Target, a DUF1330 domain-containing protein from Cytophagales: MLYFTQILFVNEGQEAVFHSFEDRVLPLLQRHRGELLYRVRPLKPAVVATAMGYPYEVHLVTFPTMADFEAYRDDPERLQHMPLKNQSIAKVLLIKGEQLS

Starting design, an 88-residue minibinder: GRRLTPEEVLALFARGDYARVAEAAAEVLRAVEAGEEPEEEYVAILYAIFEHFLEEDVPRNPDARRFEGEYRRLRGEFKRLLERVRAR

Co-folded model of the target and the binder:
Amino acid sequence: MLYFTQILFVNEGQEAVFHSFEDRVLPLLQRHRGELLYRVRPLKPAVVATAMGYPYEVHLVTFPTMADFEAYRDDPERLQHMPLKNQSIAKVLLIKGEQLS
Amino acid sequence: GRRLTPEEVLALFARGDYARVAEAAAEVLRAVEAGEEPEEEYVAILYAIFEHFLEEDVPRNPDARRFEGEYRRLRGEFKRLLERVRAR
Repeated sequence: MLYFTQILFVNEGQEAVFHSFEDRVLPLLQRHRGELLYRVRPLKPAVVATAMGYPYEVHLVTFPTMADFEAYRDDPERLQHMPLKNQSIAKVLLIKGEQLS
Repeated sequence: GRRLTPEEVLALFARGDYARVAEAAAEVLRAVEAGEEPEEEYVAILYAIFEHFLEEDVPRNPDARRFEGEYRRLRGEFKRLLERVRAR
């Protein structure tokens, strides 16, 4: 089981486009055995310290295998929404990990 | 007749049907000229398409370059339209 943490930074004024992107691509996770475990939109006071700016959302997603993640990433239906992603998301920190127990 | 949905426009763009996407954008502009209020999300999605086209498709796709002038004009028109819609 692979765990992916995404820390998502959104361009100011583009939050609605970002939500439109999420509405269209997050449902595709279960097509590829993915699961969204956490999706949080932190308030500014919840970010105690940062050297990267304020995140708009933080996601924790799981996939059974790297192949499942790659199939989601490269899904043609997901890829058709790249204009929405490119306009709304300023940067992403993507961390791949494994559960140690 | 009927207006294409955001999903249909995104799918057309992904297939490289730049002419059909431009027609959909022109229809929005004609509707606004006729007094209709465009939906903010639809305007924003078309604007995102024009930005993506100019940044990603033109440098990489020779077929896209034929549409560069038209899409540059549409981007400018939709930037102004989006600003107006958001100011309401």

The site is mostly helical. It includes the target's V17, S20 and R24, plus a stretch from P76 to Q87 that mixes nonpolar side chains (L79, M82, P83, L84) with amides (Q80, N86, Q87). The binder meets it with helices 1 and 3. Every structure and outcome described here is computed rather than measured. All mutations are on the binder, and each variant is built from and compared with the best design so far, the incumbent.

E41K makes predicted affinity much lower. In the starting design, E41 on helix 3 forms a hydrogen bond with target S20 and a salt bridge with target R24. With lysine there, no reliable binding arrangement emerges. The likely cause is the charge reversal, which removes an attraction and puts a positive group beside the arginine.

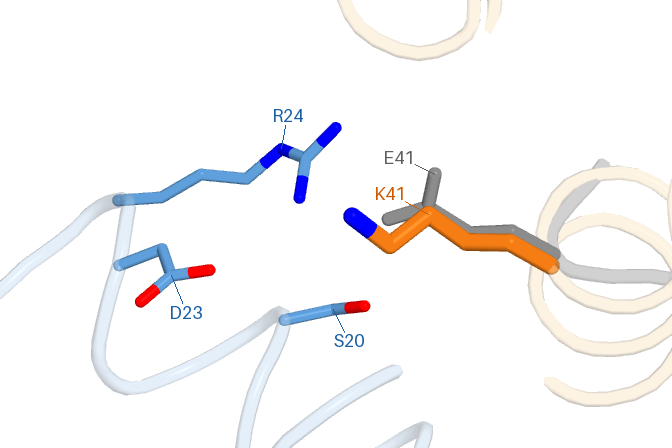
E41K with target S20, D23 and R24, showing the old side chain in gray, the new one in orange and target residues in blue. Each close-up shows one of several predicted models, with close polar atoms joined by dashes; the description keeps to bonds found in a majority of the models.

A14H leaves predicted affinity about the same. A14, on helix 1, rests against target Q80, and histidine extends that contact to target L79. The longer reach brings no clear benefit with this polar ring, so the starting design remains the incumbent.

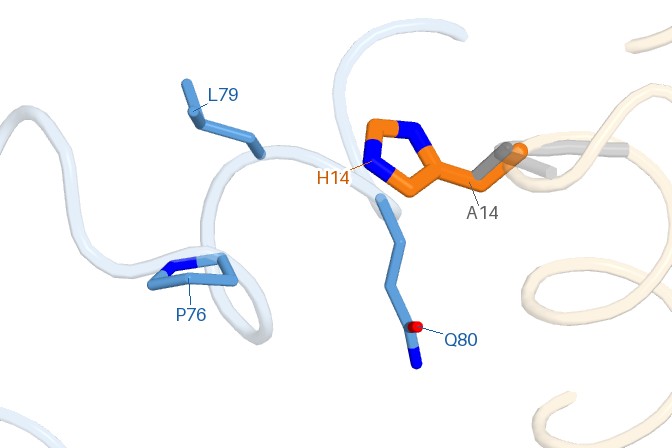
A14H beside target P76, L79 and Q80.

With E7D, predicted affinity is higher. Both acids at this helix 1 position form a salt bridge with target R24, so the contacts alone don't explain the gain. Aspartate is one methylene shorter and may give up less flexibility when it pairs with the arginine. D7 is carried forward.

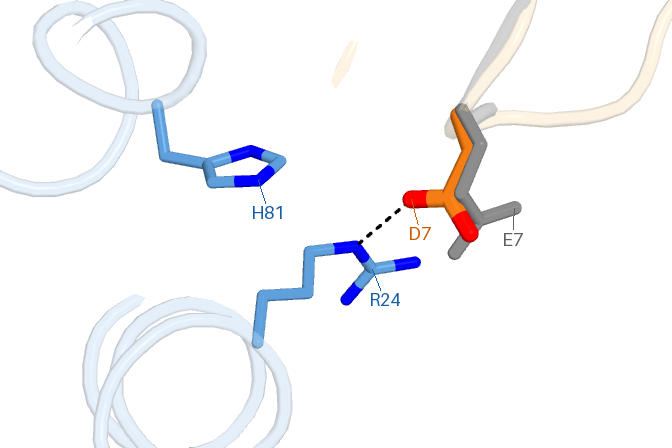
E7D with target R24 and H81.

L10P gives a much lower predicted affinity. The incumbent's L10, on helix 1, lies against target L84, whereas the proline variant cannot be placed on the target with any certainty. Proline has less nonpolar reach and lacks the backbone NH needed within a helix, so lost packing and a distorted helix could both contribute.

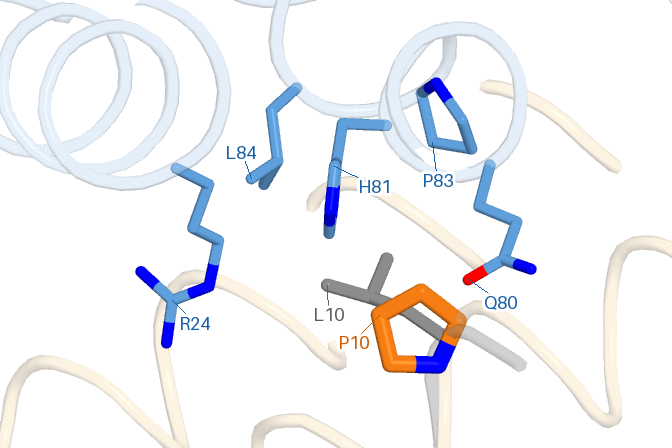
L10P among target R24, Q80, H81, P83 and L84.

Combining E41W with I49V lowers predicted affinity sharply. Beforehand, E41 engages target S20 and R24, and I49, also on helix 3, sits against target P83. Afterward, the binding mode is uncertain. Tryptophan cannot supply the salt bridge, and valine offers the proline ring less surface, but their separate costs are unknown.

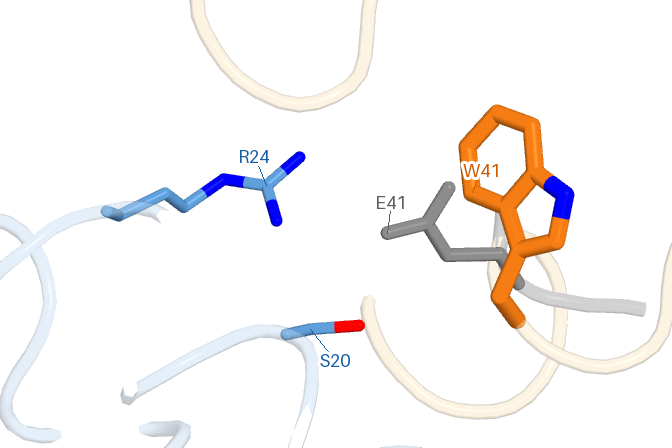
E41W next to target S20 and R24.

For E70P, predicted affinity is essentially unchanged. Position 70 is on helix 4, and neither residue keeps up a contact with the target. Its distance from the interface probably explains why even proline is tolerated. The incumbent keeps E70.

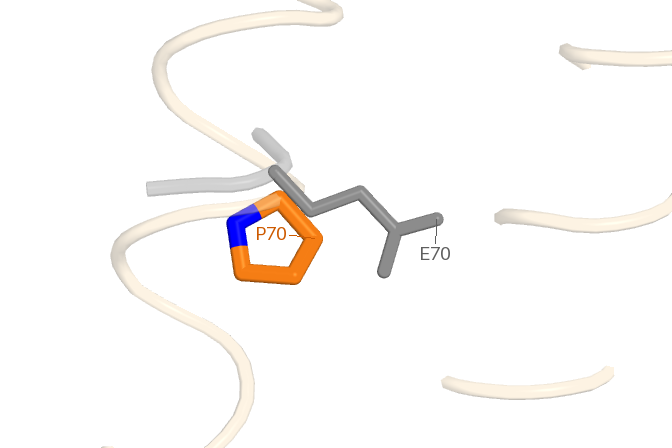
E70P, with no target residue near enough to draw.

The double variant E41T and A44W has lower predicted affinity. T41 only grazes target A16 and S20, giving up the hydrogen bond to S20 and the salt bridge to R24. Along helix 3, A44 had only a faint contact with target V17, while W44 settles against target Q14 and V17. The added packing seems not to repay the lost polar contacts, though this pair cannot show what A44W would do alone.

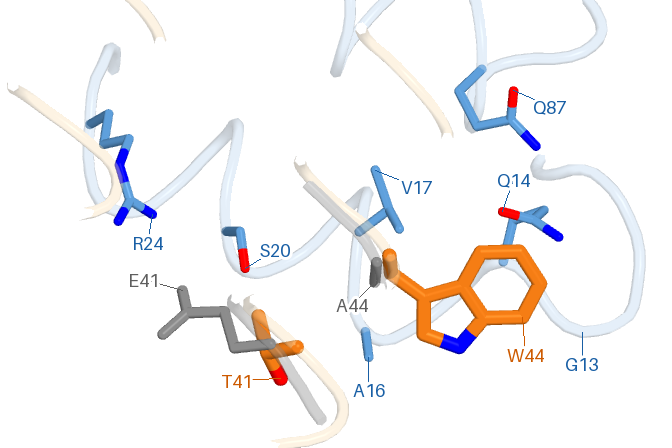
A44W and E41T with target G13, Q14, A16, V17, S20, R24 and Q87.

E51N makes predicted affinity much higher. E51, on helix 3, hardly meets target Q87, but N51 forms a hydrogen bond with it. Asparagine's neutral amide can both donate and accept hydrogen bonds, and its shorter chain plausibly puts that group where the glutamine can use it. The incumbent now carries D7 and N51.

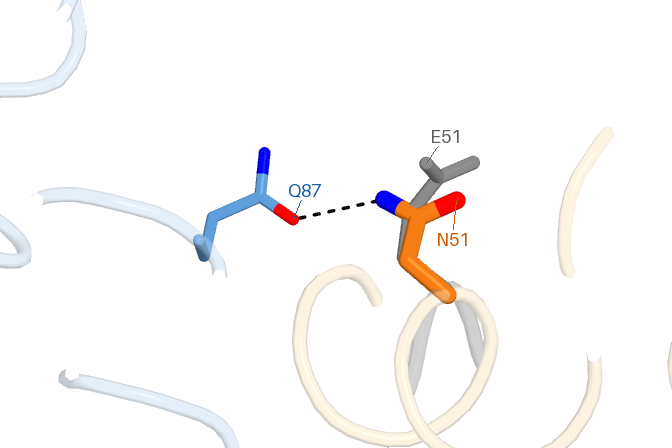
E51N beside target Q87.

When A14F and H52Y are made together, predicted affinity is higher. F14 covers target L79 as well as the Q80 that alanine already touched. H52, on helix 3, lay against target M82 and P83 and hydrogen bonded to target N86, while Y52 packs against all of these without the hydrogen bond. The binder's A48 also gains contact with target P83. Broader aromatic surfaces probably suit this partly nonpolar patch, but the comparison doesn't apportion the gain. Both mutations join the incumbent.

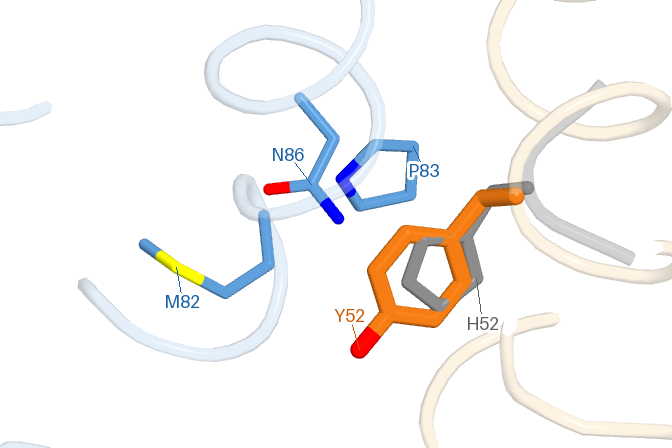
H52Y with target M82, P83 and N86.

A11H has little effect on predicted affinity. On helix 1, A11 just brushes target Q80, and histidine makes a hydrogen bond to it. A surface hydrogen bond often merely replaces bonds to water, which may be why this one earns nothing. The mutation is not kept.

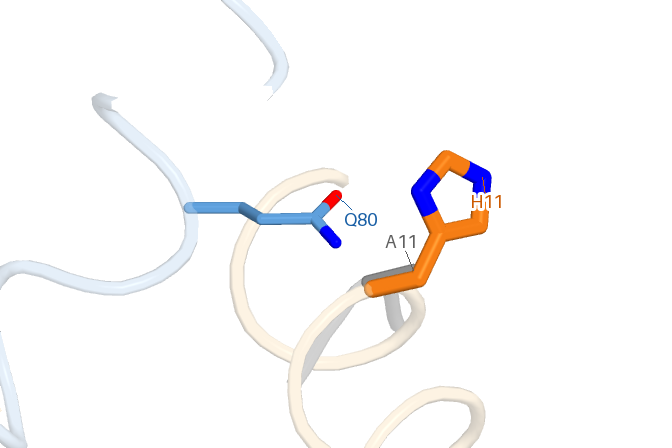
A11H next to target Q80.

Pairing A44K with A48G yields a far lower predicted affinity. In the incumbent, A44 skims target V17 and A48 nestles against target P83 and Q87, while the variant has no well-defined fit. Lysine brings a long, charged chain near a valine, and glycine removes a packing methyl group and tends to loosen helices. Either or both could be responsible.

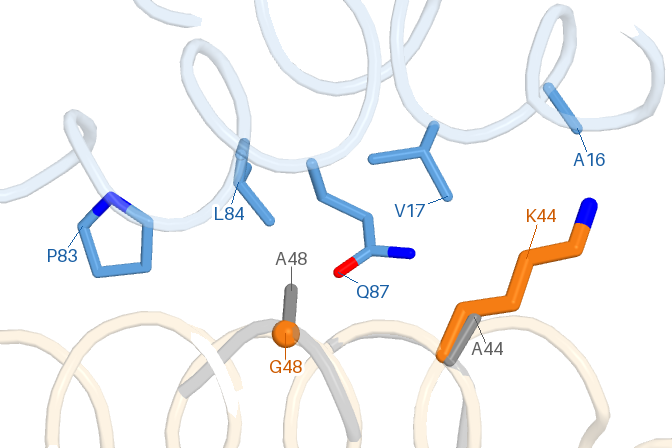
A48G and A44K, overlaid on the earlier design's pose, with target A16, V17, P83, L84 and Q87.

With L10N, predicted affinity is much lower. L10 contacts target P83 in the current incumbent, and asparagine leaves the complex without a dependable arrangement. Asparagine retains the backbone NH that proline lacks, so the two results together suggest a need for leucine's nonpolar side chain. Both replacements are also poorer helix formers, which may play a part.

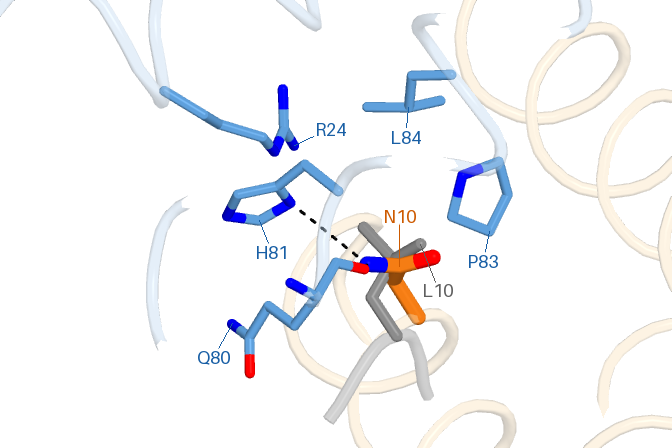
L10N among target R24, Q80, H81, P83 and L84.

F14L sends predicted affinity far lower. Phenylalanine spans target L79 and Q80, whereas leucine keeps only Q80. Elsewhere, binder L10 picks up target Q80 and binder A48 loses target P83, hinting at a shift in how the helices sit. This single mutation shows that F14 matters in the incumbent. Histidine also reached L79 without benefit, albeit in an earlier background, so the useful feature is probably a large, nonpolar ring.

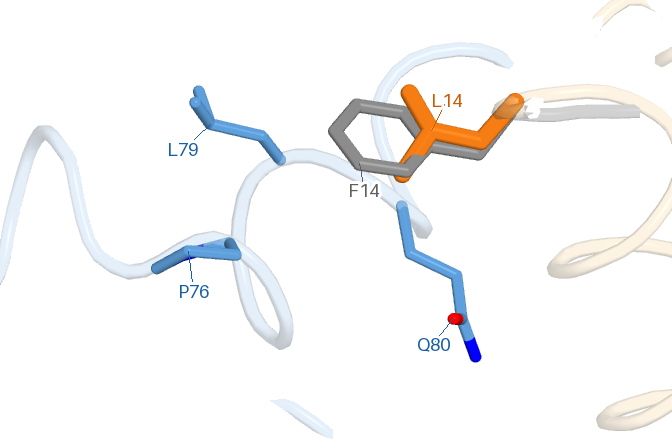
F14L beside target P76, L79 and Q80.

A48G on its own gives much lower predicted affinity. Alanine's methyl group fits against target P83 and Q87, and glycine leaves only glancing contact with them. A gap in the interface and a more flexible helix are both reasonable explanations. This mutation could account for the loss in the A44K and A48G pair, so the effect of K44 remains unresolved.

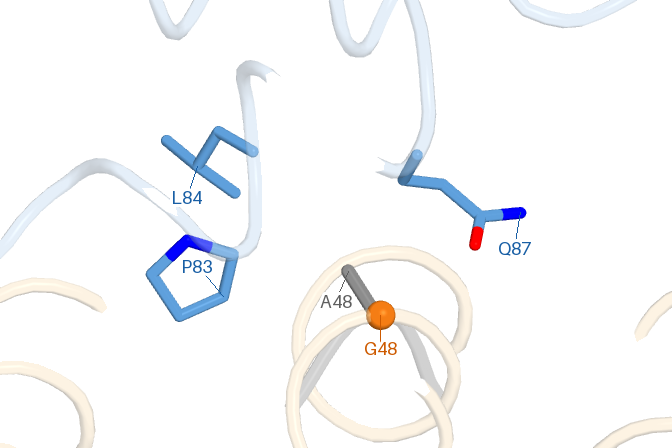
A48G with target P83, L84 and Q87.

For I49W, predicted affinity is far lower. I49 rests on target P83, and with tryptophan no convincing complex is predicted. Binder L10, F13, A48 and Y52 already gather around that proline, so there may be no room for an indole.

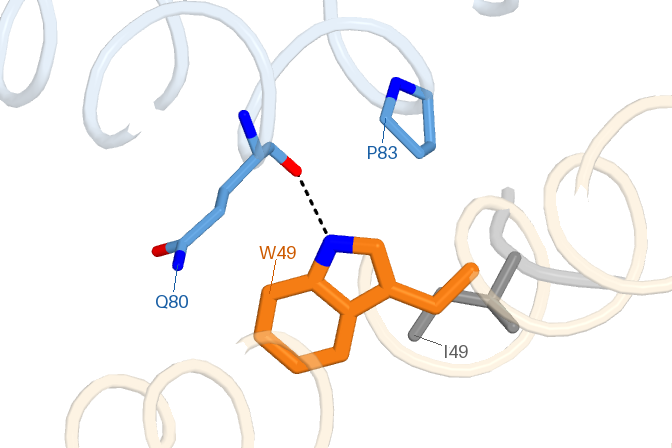
I49W next to target Q80 and P83.

Together, N51Q and Y52N lower predicted affinity greatly. Q51 scarcely contacts target Q87, losing the hydrogen bond that N51 made despite having the same amide group. N52 touches target P83 and hydrogen bonds to target N86, but gives up tyrosine's packing on M82 and N86. Excess length at 51 and reduced surface at 52 are both plausible costs, and this variant doesn't separate them.

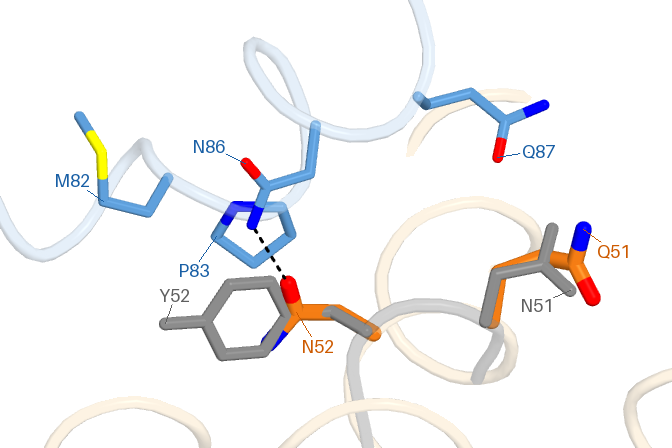
Y52N and N51Q with target M82, P83, N86 and Q87.

Y47A plus N51W results in much lower predicted affinity. Y47, on helix 3, lies against target Q87 while N51 hydrogen bonds to it. In the variant, A47 has no lasting target contact and W51 only brushes the glutamine. Losing this hold on Q87 probably explains the drop, although neither mutation is tested alone.

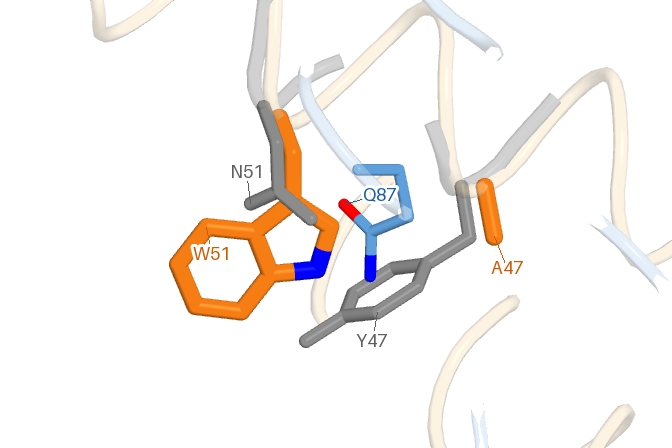
N51W and Y47A beside target Q87.

The best design overall carries E7D, A14F, E51N and H52Y, and its predicted affinity is much higher than the starting design's, with a confidently modelled interface.

Its sequence: GRRLTPDEVLALFFRGDYARVAEAAAEVLRAVEAGEEPEEEYVAILYAIFNYFLEEDVPRNPDARRFEGEYRRLRGEFKRLLERVRAR

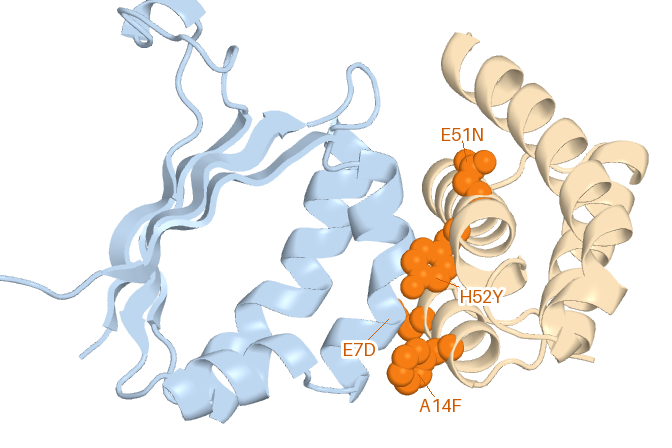
The whole final complex, with the target in pale blue, the binder in pale orange and the side chains changed by E7D, A14F, E51N and H52Y as orange spheres.

The predictions favor a binder that offers acids to target R24: aspartate at position 7 and glutamate at 41, which also hydrogen bonds to target S20. Around target P83 and L84, they favor a close nonpolar fit from binder L10, A48 and I49, accompanied by F13 and I45, whose contributions are untested. Aromatic rings extend that surface, with F14 on target L79 and Q80 and Y52 on target M82, P83 and N86, though the evidence for Y52 comes only from paired mutations. Target Q87 is best served by a short, neutral amide at binder position 51, with Y47 packed alongside.

The predictions argue against removing or reversing the charge at binder position 41, putting proline or asparagine at 10, trading the ring at 14 for leucine, stripping the methyl from 48, or crowding 49 with tryptophan. Variants with longer side chains at 51 also fare worse. An added contact is not sufficient by itself, since histidine at 11 or 14 makes one and leaves predicted affinity about where it was.